The target is the protein component of bacterial ribonuclease P.

Target sequence: MLPFKNRLTRKKDHEQVQKLGNFVSLDNIAIKFMPNDLRDVRVGIVVGLKYSKKAVERNLVKRMIREIVQAELKNMEKGVDIVIMARKREEEKTRNINFKKNIQEALTRGQLLIKTKEKI

Starting binder sequence: GPTLEEAWEALQKGEKISPFAALFLGMSEDDIRLLFRMAISDATIEELKEDIRLAEKYLKEAKRLGDAALYRIYIDVAKEMLAEKEAAQ

This is the structural model for those sequences.
């Protein structure tokens, strides 16, 4: 479960990120993100009717995404508001669609993970 | 009820897969059960009861073997979690 301080809960904050945020899209995941004036990460998760018309499926997918993001919180750059969106792929064929891998890659492409200093 | 193996075999023979079921393609039932348990670990007793009610309805209505298999697995996991939470009261 995401701690309350890490939840993007206000409608206007959600709308601002969705309108103005940087965008990364990868298979069945899209993220939008922008700086905030906090020393923390705030996360919103969207699973809409276009993904599934069944509330149990939407809620379960939302919970699954929440678990993945919670596991990544300690590794994320602070001071960012993020909205993570589940997307229905246009090709509904039999490809393996790994949320965890796709979320991790989207965070990497957005430069949202704390870089580990490499020894040389 | 339908097994996960039956659902994956039907898929290899050209049966369509839903976006929901596609998330679990290639996973074992044990892996899926663990994922579901983690996802609902903080659910309330009331949330679990409602989820079970809806999932049982959707299992009855399911037209694809993959969805049916996943709803069966989810119902089992949610009932186990509900029993655990009720015993801890």
């Amino acid at each position: 479960m995401l701690p309350f301080k890490n939840r993007l809960t206000r409608k206007k904050d959600h709308e601002q990120v969705q309108k103005l945020g940087n965008f990364v899209s990868l298979d069945n995941i899209a993220i939008k993100f922008m700086p905030n004036d906090l020393r923390d990460v705030r996360v919103g998760i969207v699973v809409g009717l276009k993904y599934s018309k069944k509330a149990v499926e939407r809620n379960l997918v939302k919970r699954m995404i929440r678990e993945i993001v919670q596991a990544e919180l300690k590794n994320m750059e602070k001071g960012v508001d993020i909205v993570i969106m589940a997307r229905k792929r246009e090709e509904e064929k039999t490809r393996n669609i790994n949320f965890k891998k796709n979320i991790q890659e989207a965070l990497t492409r957005g430069q949202l993970l704390i870089k580990t200093k490499e020894k040389i | 009820g339908p097994t996960l193996e039956e659902a994956w075999e039907a898929l290899q023979k050209g049966e369509k897969i839903s976006p929901f079921a596609a998330l679990f393609l290639g996973m074992s039932e044990d892996d899926i059960r663990l994922l579901f348990r983690m996802a609902i670990s903080d659910a309330t007793i009331e949330e679990l009861k409602e989820d079970i009610r809806l999932a049982e309805k959707y299992l009855k209505e399911a037209k694809r073997l993959g969805d049916a298999a996943l709803y069966r697995i989810y119902i089992d996991v949610a009932k186990e979690m509900l029993a655990e939470k009720e015993a801890a009261q």

Every structure and binding outcome here is a computer prediction, untested by experiment.

## Design 1

The binder mutations are Leu35Phe and Ser41Glu. Helical Leu35 rests on target Met64, while loop residue Ser41 grazes target Glu67. This design is a poorer predicted binder than the start. Phe35 spreads across target Leu60, Arg63 and Met64, but binder Asp42 leaves target Met1. The ring may crowd the interface, or Glu41 may be repelled by Glu67.

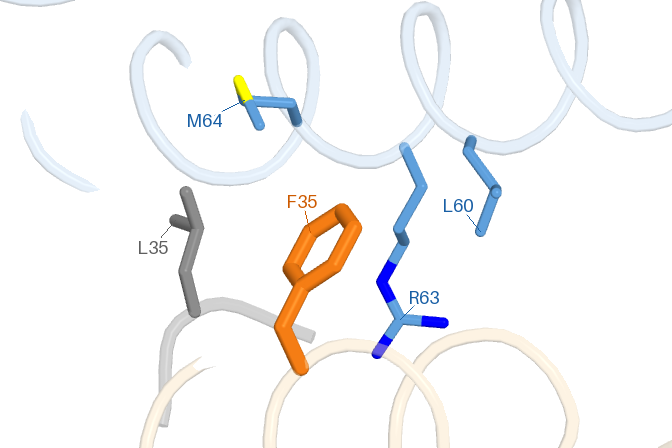
Leu35Phe beside target Leu60, Arg63 and Met64, with the old side chain gray, the new one orange and target residues blue. Here and below, any dashes link polar atoms that lie close in one sampled model; only those that persist from model to model count as bonds in the text.

## Design 2

Pro19Val replaces a contact with target Tyr51 and Lys88, and Ala39Ser alters a residue nestled against target Arg63 and Met64. Computed binding goes down sharply. No reliable complex emerges; proline's rigidity or alanine's nonpolar fit may be needed.

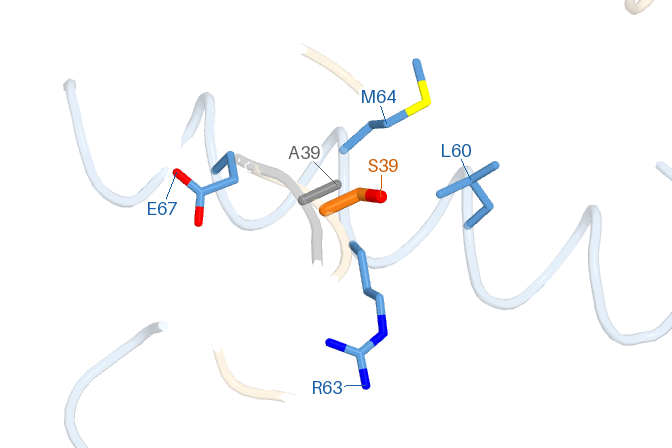
Ala39Ser overlaid on the earlier pose, near target Arg63 and Met64.

## Design 3

Next come Asp42Leu and Tyr71Ile. Asp42 touches target Met1 and forms a salt bridge with target Arg63; Tyr71 hydrogen-bonds to target Glu57. The pair is predicted to impair binding. Leu42 meets target Met1 and Gln70, and Ile71 meets target Val56, but these contacts apparently cannot replace the polar ones.

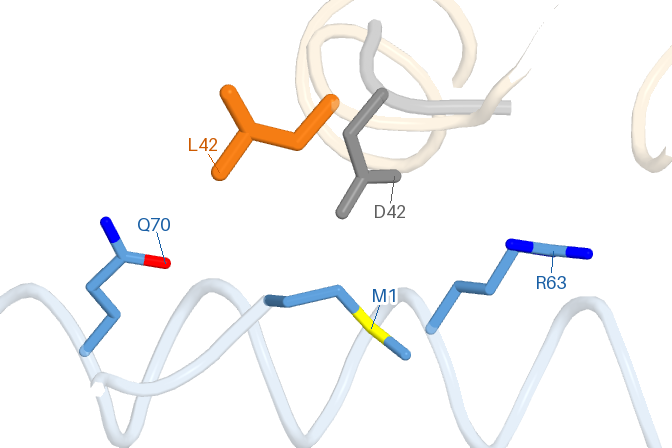
Asp42Leu with target Met1, Arg63 and Gln70.

## Design 4

Leu11Tyr changes a first-helix residue with no stable target contact, and Ser41Lys revisits the serine near target Glu67. The result is a better predicted binder. Lys41 forms a salt bridge with Glu67, Tyr11 brushes target Thr94, and binder Leu23 gains a backbone hydrogen bond with target Phe99. Charge pairing is a plausible cause, though neither mutation is tested alone. Both carry forward in the best design so far.

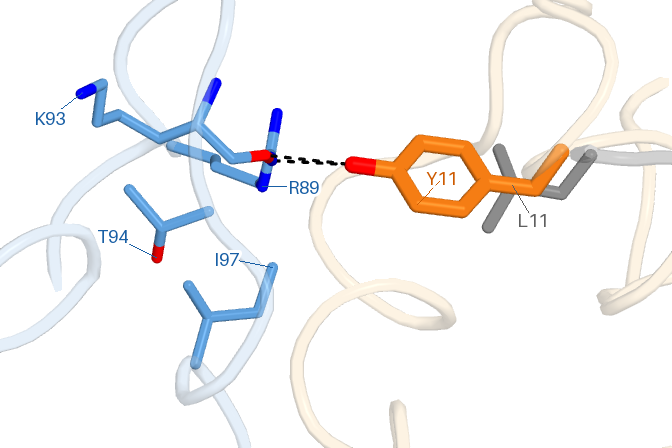
Leu11Tyr near target Lys93 and Thr94, with the old binder overlaid on the new pose.

## Design 5

Lys16Ala and Leu25Val both fall in loops. Lys16 has no lasting target contact, and Leu25 now only skims target Arg89, Ile97 and Asn98. Computed binding is essentially unchanged. Neither new residue engages the target, suggesting that the old side chains contribute little. The mutations are not kept.

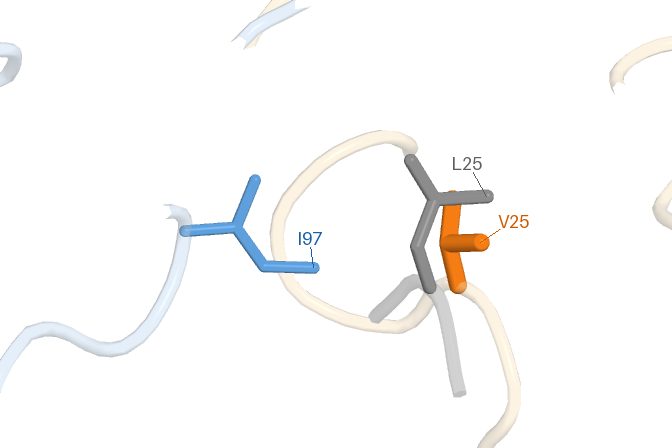
Leu25Val near target Ile97, with the old binder overlaid on the new pose.

## Design 6

Leu35Asn and Tyr74Val change helical residues lying against target Met64 and Leu60, respectively. Computed binding goes down from the best design so far. Asn35 loses hold of the target, and although Val74 still reaches Leu60, binder Phe20 no longer does. Poorer coverage of this hydrophobic patch is the likely cost.

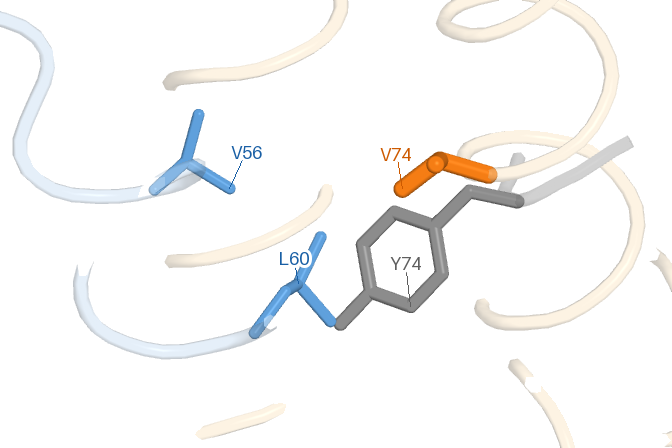
Tyr74Val with target Val56 and Leu60.

## Design 7

Phe20Arg replaces the ring lying across target Glu57, Leu60 and Val61, while Leu54Met alters a contact with target Val56. This is a much poorer predicted binder. The model finds no dependable pose, perhaps because charged arginine suits Leu60 and Val61 badly, despite the nearby glutamate.

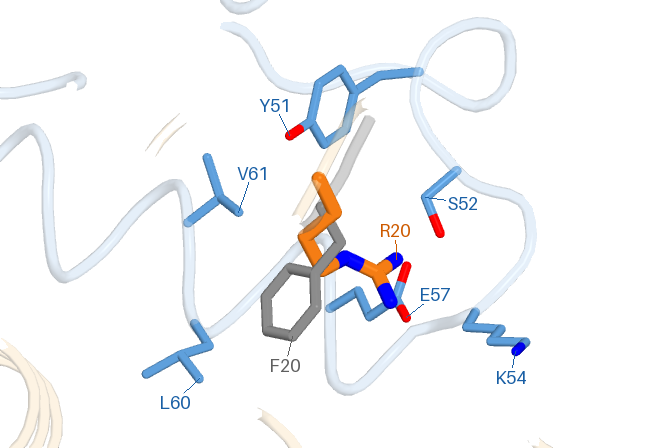
Phe20Arg overlaid on the earlier pose, near target Glu57, Leu60 and Val61.

## Design 8

The mutations are Ala22Pro, at a helical residue against target Arg89, and Asp42Phe, beside target Met1. They are predicted to impair binding severely. Phe42 retains Met1, but Pro22 meets target Ile97 instead, and binder Pro19 and Leu23 lose contacts. Proline, lacking a backbone NH, may distort this helix.

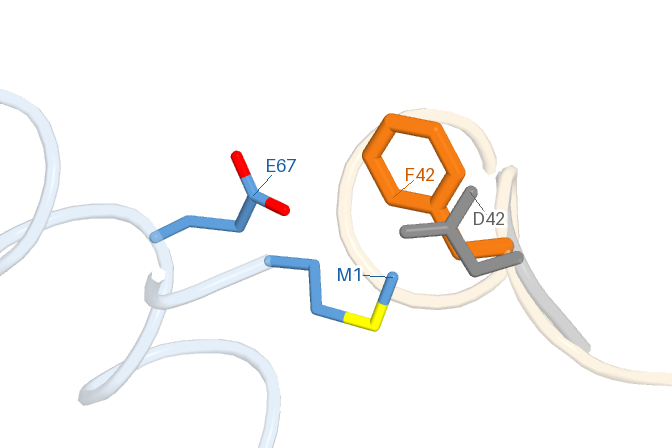
Asp42Phe with target Met1 and Glu67.

## Design 9

Phe24Ile and Met38Phe alter helical residues that lean on target Met64 and Glu67, respectively. Computed binding falls steeply. With no trustworthy pose, the cause is uncertain: isoleucine may cover Met64 poorly, or a rigid ring may not fit where flexible methionine does.

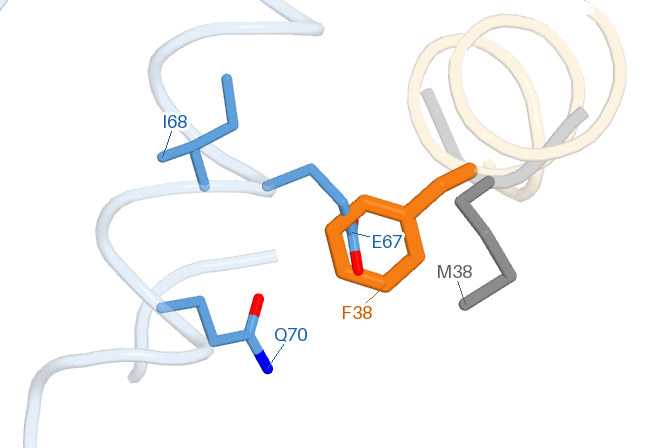
Met38Phe overlaid on the earlier pose, near target Glu67, Ile68 and Gln70.

## Design 10

Ala43Gln enlarges a loop residue just touching target Arg63, and Tyr58Lys replaces a ring resting on target Lys54 and Val56. A far poorer predicted binder results. Gln43 presses on Arg63, which trades its salt bridge with binder Glu47 for one with binder Asp51. Lys58 and binder Leu54 both lose Val56. Uncovering that valine and placing positive charge beside Lys54 may both hurt.

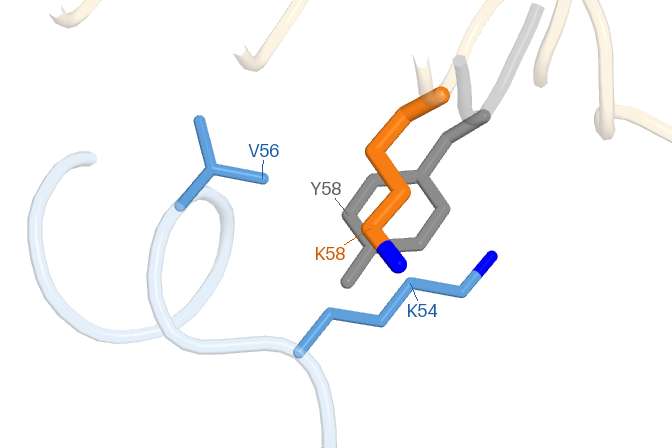
Tyr58Lys with target Lys54 and Val56.

## Design 11

Phe20Tyr adds a hydroxyl to the ring on target Glu57, Leu60 and Val61; Leu25Glu puts charge in a loop at the interface's edge. Computed binding drops greatly. Glu25 touches target Arg95, while Tyr20 keeps only Glu57. As with arginine, a polar group at position 20 seems to suit the hydrophobic surface poorly.

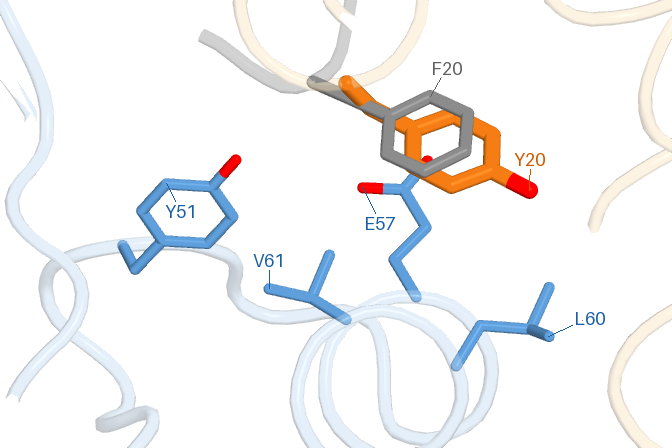
Phe20Tyr with target Glu57, Leu60 and Val61.

## Design 12

Phe24Ala and Leu54Lys change the residues covering target Met64 and Val56, respectively. The pair is predicted to impair binding heavily. No credible arrangement is found. Alanine probably leaves a gap, and lysine brings charge to a nonpolar contact.

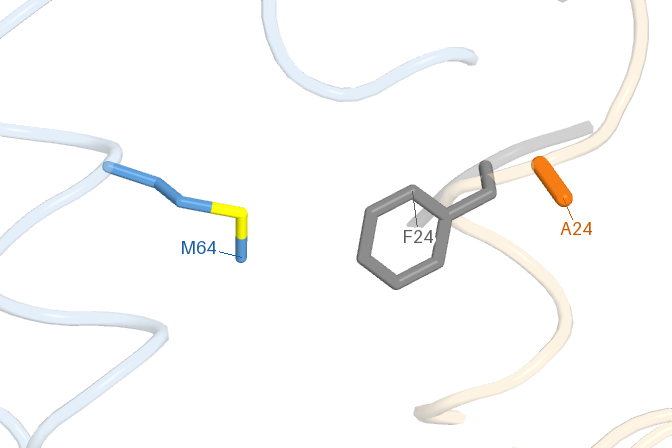
Phe24Ala overlaid on the earlier pose, beside target Met64.

## Design 13

This design combines Leu23Met and Tyr71Asn. Leu23 sits against target Asn28, Val61 and Phe99, and Tyr71 hydrogen-bonds to target Glu57. It is a much poorer predicted binder. Met23 touches target Tyr51, Val61, Met64 and Phe99 but lacks the backbone bond to Phe99. Asn71 scarcely reaches Glu57, suggesting that polarity without tyrosine's length is insufficient.

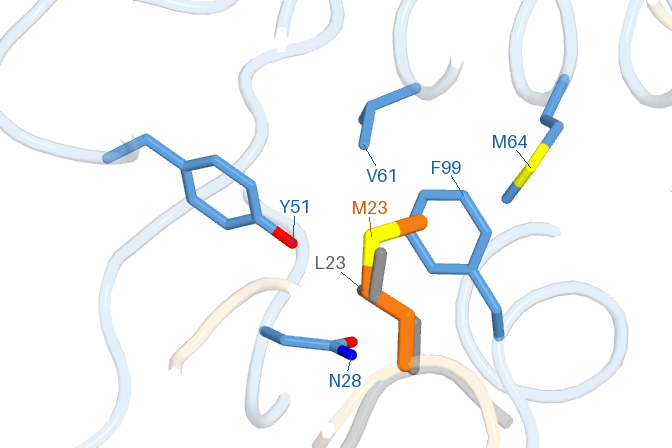
Leu23Met among target Asn28, Tyr51, Val61, Met64 and Phe99.

## Design 14

Leu35Ile and Asp42Leu modify the contacts with target Met64 and Met1, respectively. Computed binding goes down substantially. Both contacts persist, though binder Pro19 loses target Tyr51 and binder Leu23 its backbone bond. The local contacts do not explain so large a fall.

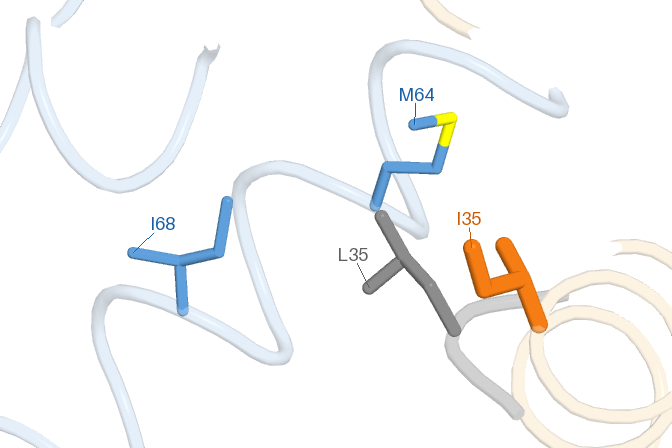
Leu35Ile with target Met64 and Ile68.

## Design 15

Ala39Pro changes the helical alanine against target Arg63 and Met64, and Ala43Gln lengthens the loop residue grazing Arg63. Together they are predicted to impair binding greatly. The binder cannot be placed reliably. Proline may disrupt the helix, and both alanine sites may have little room to spare.

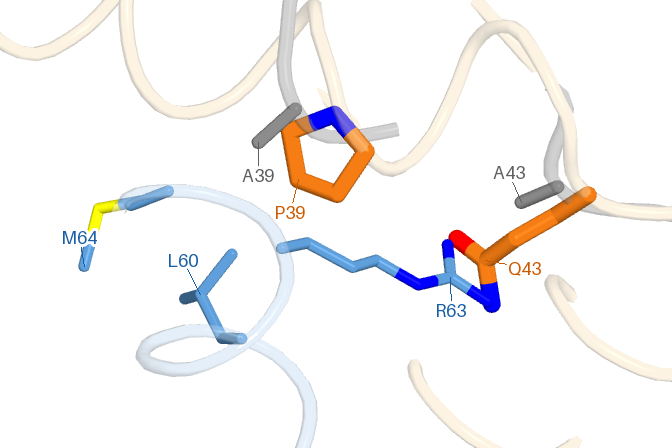
Ala39Pro and Ala43Gln overlaid on the earlier pose, near target Leu60, Arg63 and Met64.

## Design 16

Leu23Ser shrinks the residue against target Asn28, Val61 and Phe99, while Tyr74Ile replaces the ring on target Leu60. The outcome is a far poorer predicted binder. Ser23 hydrogen-bonds to target Tyr51 and still touches Phe99, but loses Val61. Ile74 keeps Leu60 while binder Phe20 loses it, as happens with Val74. The new hydrogen bond apparently cannot repay the lost packing.

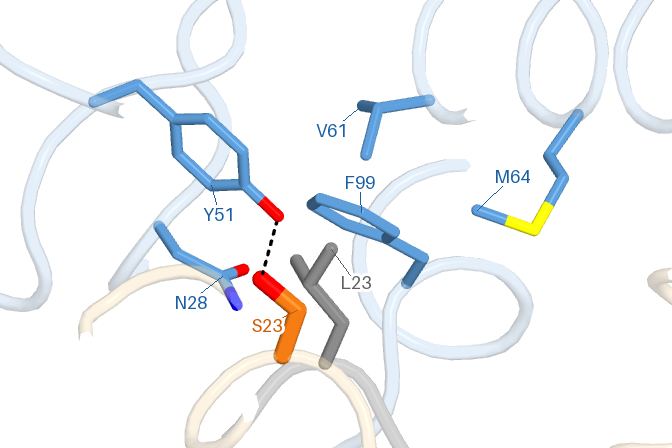
Leu23Ser among target Asn28, Tyr51, Val61, Met64 and Phe99.

## Design 17

Ser18Thr changes a loop residue with no persistent target contact, and Leu25Val again shortens the leucine skimming target Arg89, Ile97 and Asn98. Computed binding goes up, and both are kept. Neither new side chain steadily touches the target. Binder Tyr11 gains a hydrogen bond to the backbone of target Glu92, while binder Leu23 loses Val61 and its backbone bond. Since Leu25Val makes little difference alongside Lys16Ala, Thr18 may help indirectly, but this is unproven.

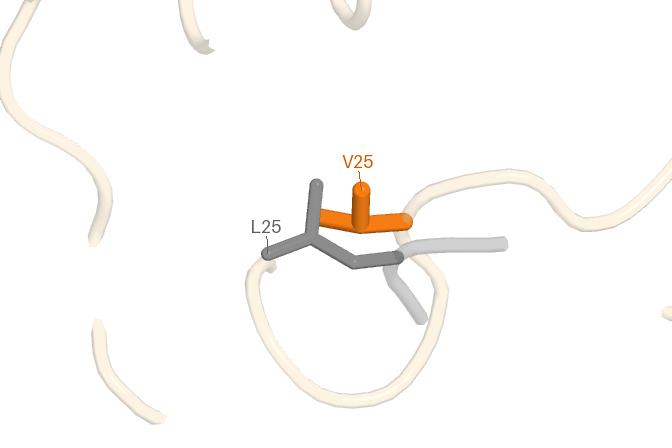
Leu25Val with the old binder overlaid on the new pose and no target residue close enough to draw.

## What the predictions favor

Design 17 is the best overall and a far better predicted binder than the start, carrying Leu11Tyr, Ser18Thr, Leu25Val and Ser41Lys.

Final sequence: GPTLEEAWEAYQKGEKITPFAALFVGMSEDDIRLLFRMAIKDATIEELKEDIRLAEKYLKEAKRLGDAALYRIYIDVAKEMLAEKEAAQ

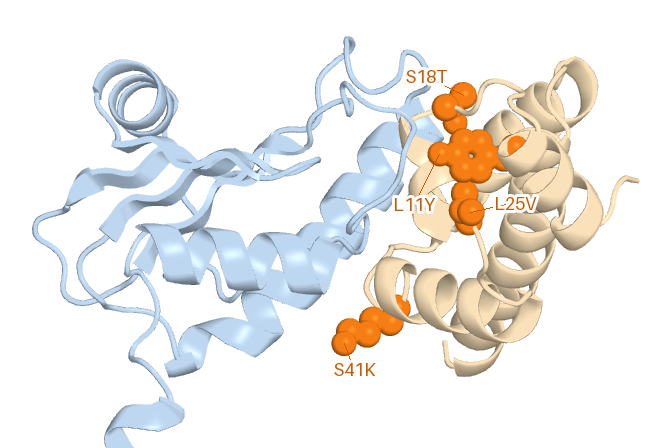
The final complex, with the target pale blue, the binder pale orange and side chains that differ from the start as orange spheres.

The predictions favor hydrophobic coverage of target Val56, Leu60, Val61 and Met64. Binder Phe20, Phe24, Leu35, Phe36, Leu54, Tyr58 and Tyr74 provide it, flanked by Pro19 on target Tyr51 and Lys88, and Leu23 on target Phe99. Shape appears to matter, since even conservative replacements here occur in poorer predicted binders.

Around this patch, they favor complementary polar groups: binder Lys41 for target Glu67, Glu47 for target Arg63, and tyrosines at 71 and 11 for target Glu57 and the Glu92 backbone. They also favor keeping Asp42 beside target Met1 and small alanines at 39 and 43.

They disfavor polar or smaller residues over the hydrophobic patch, hydrophobic replacements for Asp42, and new prolines within helices. Because every design pairs its mutations, these preferences for individual positions remain inferences.